A protein surface that mixes basic side chains with exposed hydrophobic groups poses a double problem: a binder has to cover the nonpolar patches without leaving the neighbouring charges buried and unpaired. The site considered here, on a CoA-binding protein, is such a surface, and the binder is a helical minibinder of 78 residues. Nothing here rests on binding measurements; every structure and effect is a prediction.

Target sequence: MPFQNPTDAQIKALLHMTRTIAVVGLSDKPQRASYIVSQRLQTWGFDIIPITAKPQAQILGAVVYRQLSDVTTPIDCVDVFVRSEIVGDVVDQAIALGIKLIWLQKGIVDEAAALRAQAAGLCIVMDRCLMTEYQRLFPERML

Starting binder sequence: SIMEAFDEFLSAYEDYDYDDDDDDESSEEFFEALFEFMAENFPGFDEEEFRKLSEEEVVRAANQQIEIQYRLELLANQ

In the starting model, binder helix 1 lies against target Ile36, Lys106 and Met131, and the following loop reaches target Arg32 and Phe81. Helix 5 runs from target Pro30 to Leu143. Each mutant is compared with the parent sequence, meaning the best design up to that point.

With D15I+Y16R+F30L, computed binding goes down sharply. Binder Tyr16, in the loop, normally rests against target Phe81, Arg83 and Ile108 and hydrogen bonds to the Lys106 backbone, whereas arginine finds no lasting partner. Binder Ile15 only grazes target Gly107, Leu30 in helix 3 trades target Ile36 for Arg32, and the binder shifts position. Replacing a ring with a positive charge beside basic residues is a plausible cause, although it is not isolated.

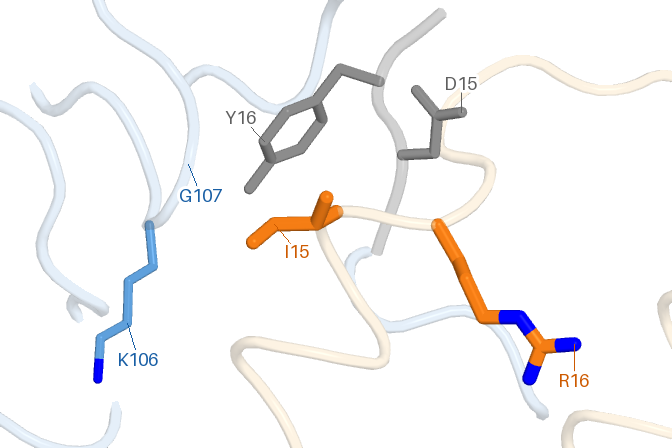
Y16R and D15I near target Lys106 and Gly107, with the old binder laid onto the new pose; old side chains are gray, new ones orange and target residues blue. Only one of the repeated predictions is pictured each time, with dashes for its possible hydrogen bonds; the text follows the consensus of the predictions, so the two can differ.

E14D+D15L+R60N comes out far behind in the prediction. In the loop, binder Glu14 forms a salt bridge with target Arg32 and a hydrogen bond to the Ala33 backbone. Aspartate keeps neither, probably because it is one methylene shorter. Binder Leu15 gains contact with target Ala33, while position 60 in helix 5 stays marginal to target Gln39.

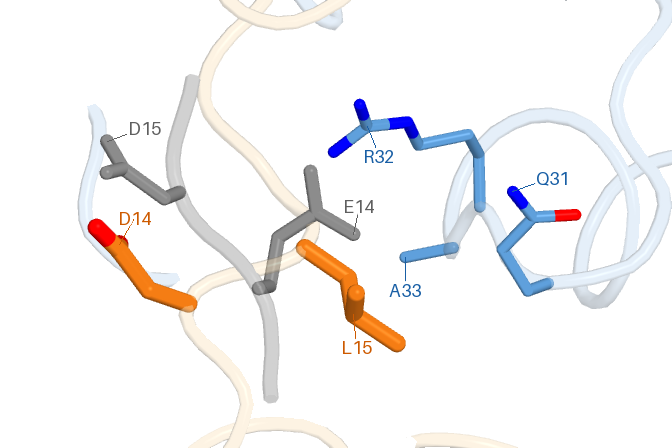
D15L and E14D beside target Gln31, Arg32 and Ala33, with the old binder laid onto the new pose.

The mutant M3L+E55D+I66P is markedly inferior by the score. Binder Leu3 in helix 1 retains target Gln135 but loses Met131, and Asp55 loosens the contact of helix 5 with target Pro30. Binder Ile66 hardly reaches target Arg40 to begin with, so any harm from proline there more likely reflects disruption of helix 5.

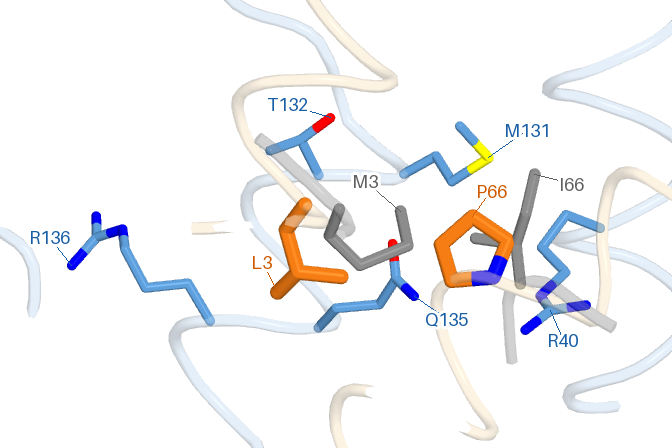
M3L and I66P with target Arg40, Met131, Thr132, Gln135 and Arg136.

R71P alone is predicted to bind much worse. Proline in helix 5 still touches target Met142 and Leu143, but the hydrogen bond from binder Arg71 to the Met142 backbone disappears, as do distant contacts with target Lys29 and Ile36. Proline also lacks the amide hydrogen that a helix relies on, so backbone distortion may add to the loss.

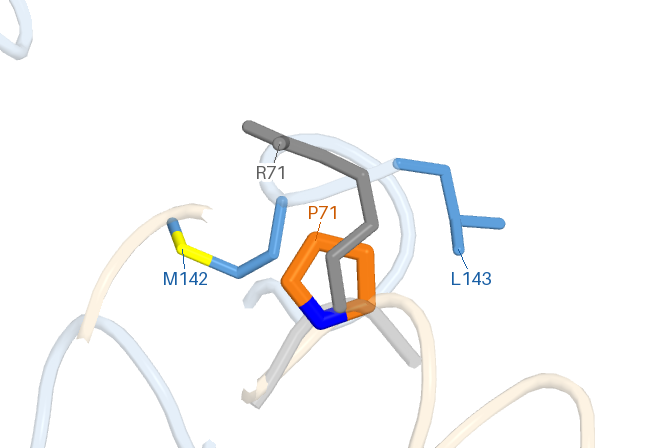
R71P next to target Met142 and Leu143.

Computed binding goes up with S11F. Binder Ser11 in helix 1 hydrogen bonds to target Lys106; phenylalanine gives up that bond but lies against Ala33, Lys106 and Cys129. The ring appears to fill a largely nonpolar space that serine leaves open. This single change earns the credit and enters the parent sequence.

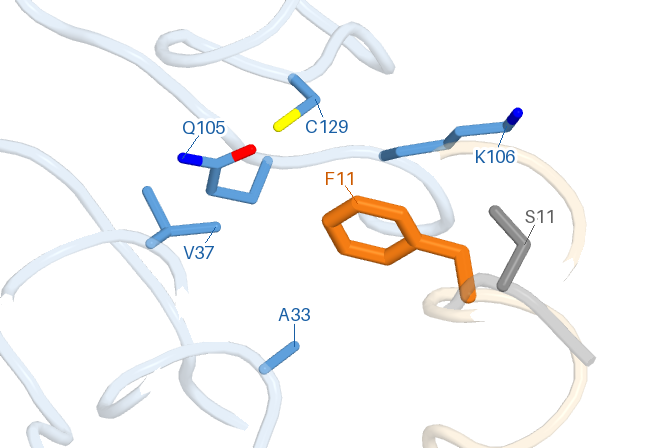
S11F among target Ala33, Val37, Gln105, Lys106 and Cys129.

M3Q+L10I+E55P comes out ahead in the prediction. Where binder Met3 touches only target Gln135, glutamine hydrogen bonds to Arg40, Thr132 and Gln135 and also meets Met131. Its amide can both donate and accept, which suits this polar cluster. Binder Ile10 keeps target Ile36 but loses Ala33, and Pro55 preserves the contact with target Pro30. The glutamine is the likeliest contributor, though untested alone, and all three changes are carried forward.

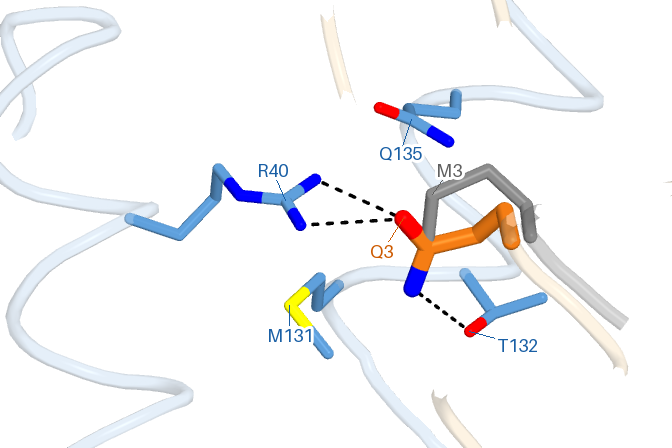
M3Q with target Arg40, Met131, Thr132 and Gln135.

S27A leaves computed binding about level. In binder helix 3, alanine settles against target Gln31, which serine only brushes. The added contact is apparently too small to matter, and the parent sequence stands.

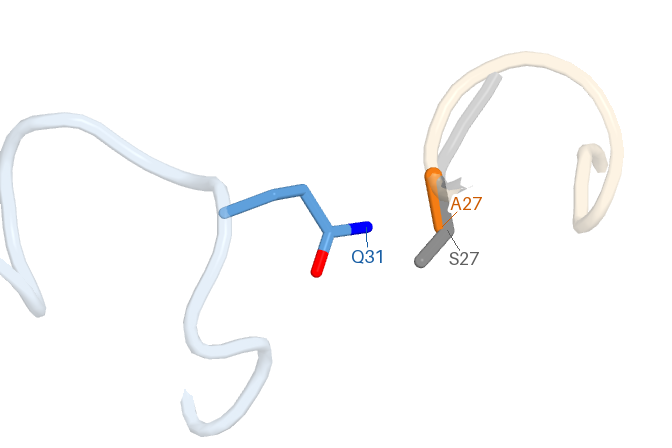
Binder change S27A beside target Gln31.

Q3L+I10L+F11S is predicted to bind worse. Within helix 1, Leu3 cannot make the hydrogen bonds to target Arg40, Thr132 and Gln135, and Ser11 leaves only a faint contact with target Lys106 where the ring had been. Binder Leu10 still meets target Ile36. The result agrees with the earlier gain from S11F, though the share of each change is unknown.

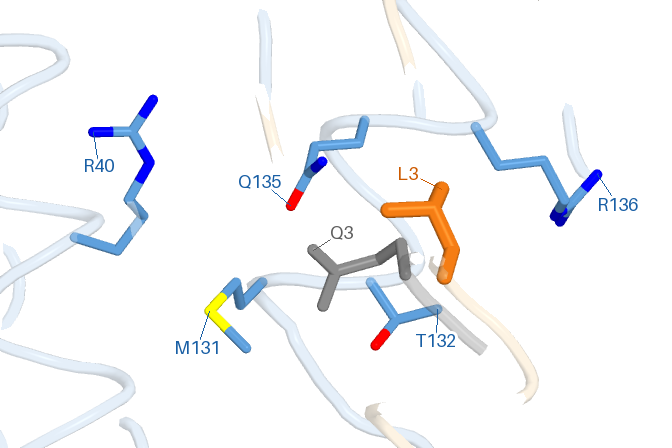
Q3L facing target Arg40, Met131, Thr132, Gln135 and Arg136.

Y18P+S27A+Q65A is superior by the score and becomes the parent sequence. Binder Pro18 lies only loosely near target Arg32, Lys54 and Arg83, much as tyrosine does near Arg32. Binder Ala27 meets target Gln31, and position 65 in helix 5 has no stable contact before or after. Nearby, the backbone of binder Asp17 gains a hydrogen bond to target Arg32 while that of binder Asp15 loses one, and Asp17 no longer sits close to the like charge of target Glu85. Proline at the start of helix 2 may set this acidic stretch in a better shape. Since S27A alone is neutral, the gain presumably needs at least one of the other changes.

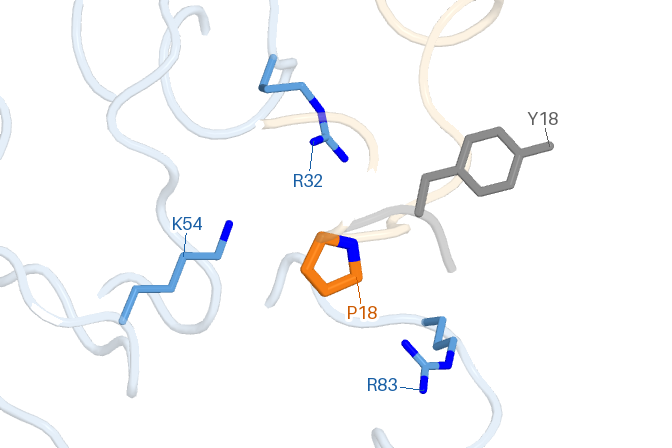
Y18P near target Arg32, Lys54 and Arg83, with the old binder laid onto the new pose.

For D20E+D21Q+N63E, computed binding goes down. In helix 2, position 20 remains peripheral, but neutral Gln21 loses the salt bridges to target Arg32 and Lys54, which binder Asp22 takes over. In helix 5, Glu63 pairs with target Arg40 at the expense of the asparagine's hydrogen bonds to Gln39 and the Ile36 backbone. A new charge pair seemingly does not repay the loss of well-placed polar contacts, although either region could be responsible.

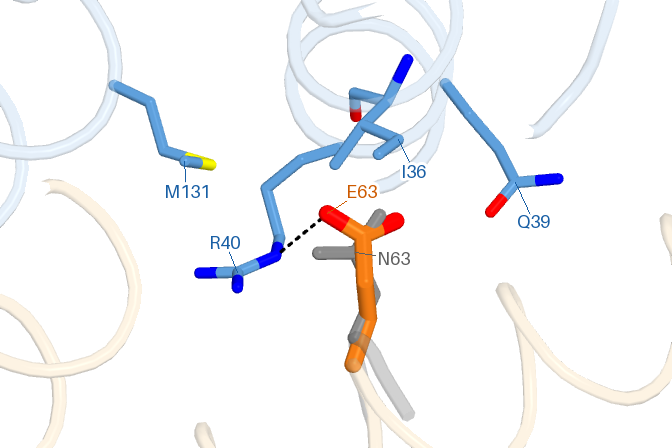
N63E with target Ile36, Gln39, Arg40 and Met131.

E56Q+I66D+R71M falls far behind in the prediction. The model cannot place this mutant reliably, so its new contacts are unknown. In helix 5 of the parent sequence, Glu56 touches target Pro30, Ile66 skirts target Arg40, and Arg71 bonds to the backbone of target Met142. Methionine's side chain cannot supply that bond, and aspartate in place of isoleucine may destabilize the helix.

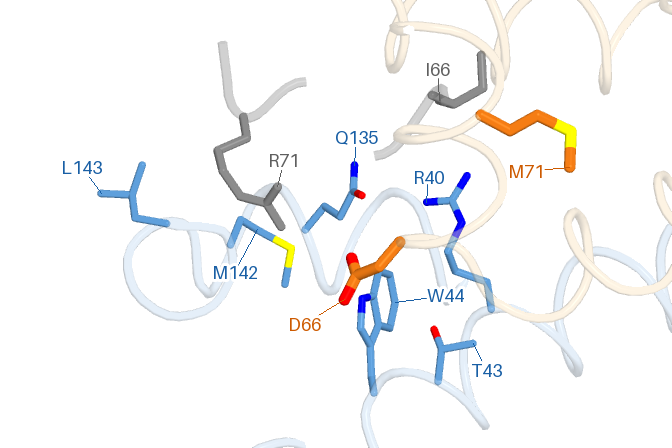
R71M and I66D laid onto the earlier design's pose, with target Arg40, Thr43, Trp44, Gln135, Met142 and Leu143.

The mutant F30L+N63F+L75F is predicted to bind far worse, and it has no trustworthy bound arrangement. In the parent sequence, Phe30 covers target Gln31 and Ile36, Asn63 bonds to target Ile36, Gln39 and Arg40, and Leu75 meets target Leu143. A bulky ring at position 63 cannot reproduce the amide's bonds, which offers one explanation without excluding the other changes.

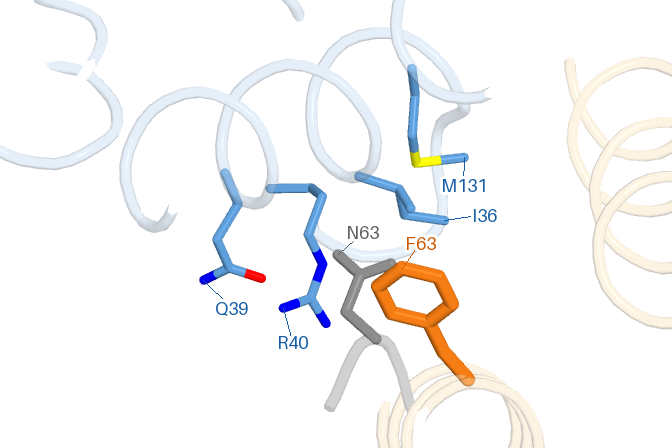
N63F with target Ile36, Gln39, Arg40 and Met131.

Y16F is about even with the parent sequence by the score and is not kept. Phenylalanine in the binder loop retains the contacts with target Phe81, Val82, Arg83 and Ile108 while losing the hydrogen bond to the Lys106 backbone. The ring therefore seems to matter more than the hydroxyl, consistent with the poor result of the mutant carrying arginine here.

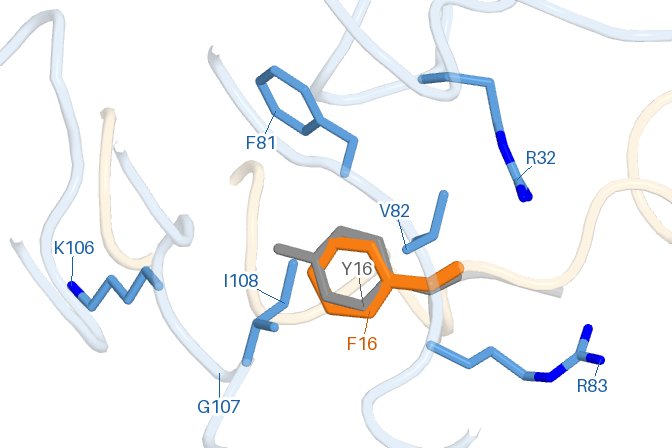
Y16F among target Phe81, Val82, Arg83, Lys106 and Ile108.

With L74F, computed binding is essentially unchanged. Binder Leu74, late in helix 5, touches target Pro139, Met142 and Leu143, and phenylalanine keeps all but Met142. This patch appears to accept either hydrophobic side chain without rewarding extra bulk, so leucine stays.

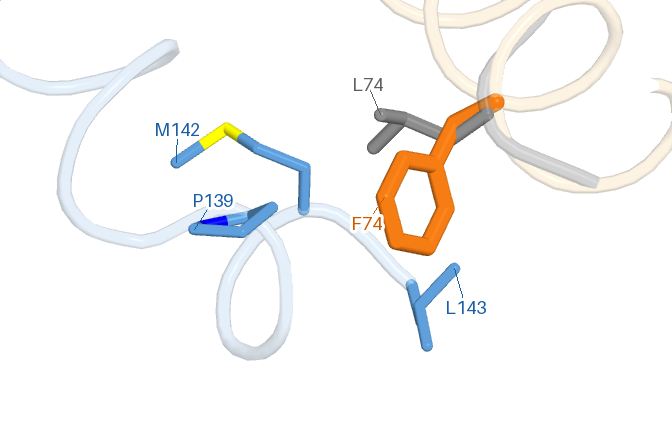
L74F beside target Pro139, Met142 and Leu143.

E8G comes out roughly level in the prediction and is not adopted. Position 8 in binder helix 1 lies at the fringe of target Lys106 with either residue, suggesting that the glutamate contributes little despite its complementary charge.

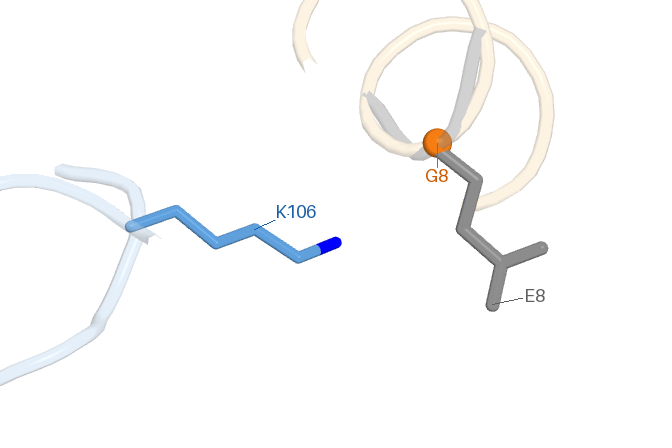
E8G near target Lys106.

Q3L+P18Y+R71Y is inferior by the score. Binder Leu3 again loses the hydrogen bonds to target Arg40, Thr132 and Gln135. With tyrosine back at position 18, binder Asp17 loses its bond to target Arg32 and returns to the vicinity of target Glu85. Binder Tyr71 lies against target Met142 and Leu143 without the backbone hydrogen bond. Each of these losses could contribute.

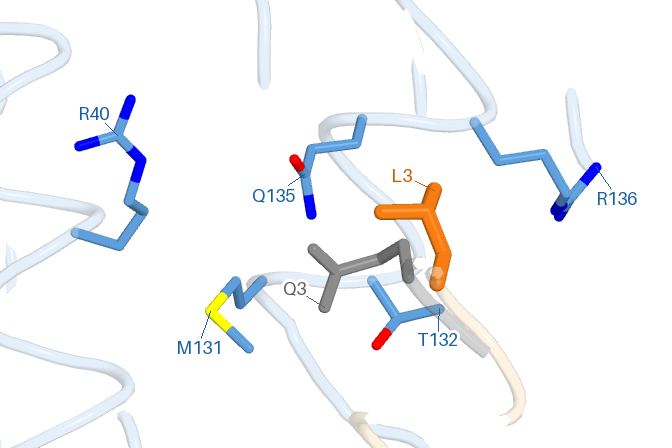
Q3L with target Arg40, Met131, Thr132, Gln135 and Arg136.

Computed binding goes down steeply for I10V+F31M+I66K, whose placement on the target is too uncertain for contacts to explain the result. In the parent sequence, Ile10 rests on target Ile36 and Phe31 in helix 3 on target Gln31. Smaller side chains may weaken that packing, while lysine at position 66 would bring a positive charge near target Arg40.

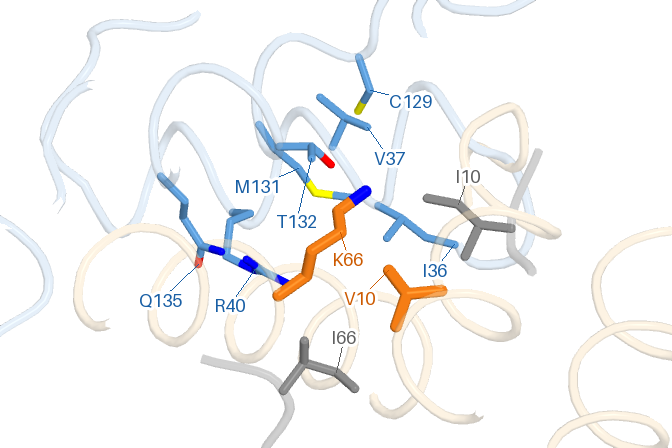
I10V and I66K laid onto the earlier design's pose, with target Ile36, Val37, Arg40, Cys129, Met131, Thr132 and Gln135.

F11V+R60P+L75F is predicted to bind much worse. Binder Phe11 spans target Ala33, Val37, Phe81, Gln105, Lys106 and Cys129, of which valine reaches only Cys129, and the salt bridge from binder Asp7 to target Lys106 also goes. Binder Pro60 still touches target Gln39 but may distort helix 5, and Phe75 loses hold of target Leu143. The emptied pocket fits the other results at position 11, though it need not account for the whole drop.

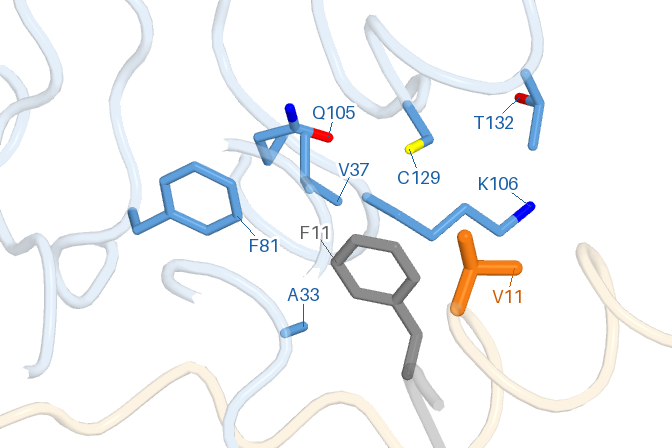
F11V among target Ala33, Val37, Phe81, Gln105, Lys106, Cys129 and Thr132.

The best design overall carries M3Q+L10I+S11F+Y18P+S27A+E55P+Q65A. It is predicted to bind far better than the starting design, and its interface is modelled with confidence.

Final binder sequence: SIQEAFDEFIFAYEDYDPDDDDDDESAEEFFEALFEFMAENFPGFDEEEFRKLSPEEVVRAANQAIEIQYRLELLANQ

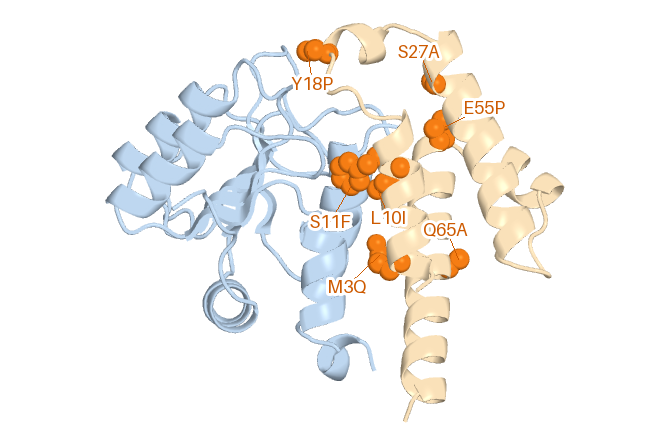
The whole final complex, with the target pale blue, the binder pale orange and the side chains that differ from the start as orange spheres.

Against this target, the predictions favor aromatic rings at binder positions 11 and 16. Phenylalanine at 11, in the pocket around target Ala33, Lys106 and Cys129, is the only gain traced to a single change. At 16, either tyrosine or phenylalanine serves against target Phe81 and Ile108. Hydrophobic residues at binder positions 6, 10, 30 and 59 cover target Ile36, and those at 74 and 75 cover target Leu143, with leucine or phenylalanine acceptable at 74.

The polar preferences rest mostly on combined changes and are less certain. They point to neutral amides at binder positions 3 and 63, where glutamine and asparagine hydrogen bond around target Arg40, and to arginine at 71 for the backbone of target Met142. Binder Glu14 and Asp21 supply acids that reach target Arg32, the latter also Lys54. Proline is accommodated at binder positions 18 and 55, early in their helices, but every mutant with proline deeper in helix 5 falls far behind. The predictions likewise argue against a small residue at 11, leucine at 3 or 30, a shortened acid at 14, phenylalanine at 75, and a charged side chain at 16, 63 or 66.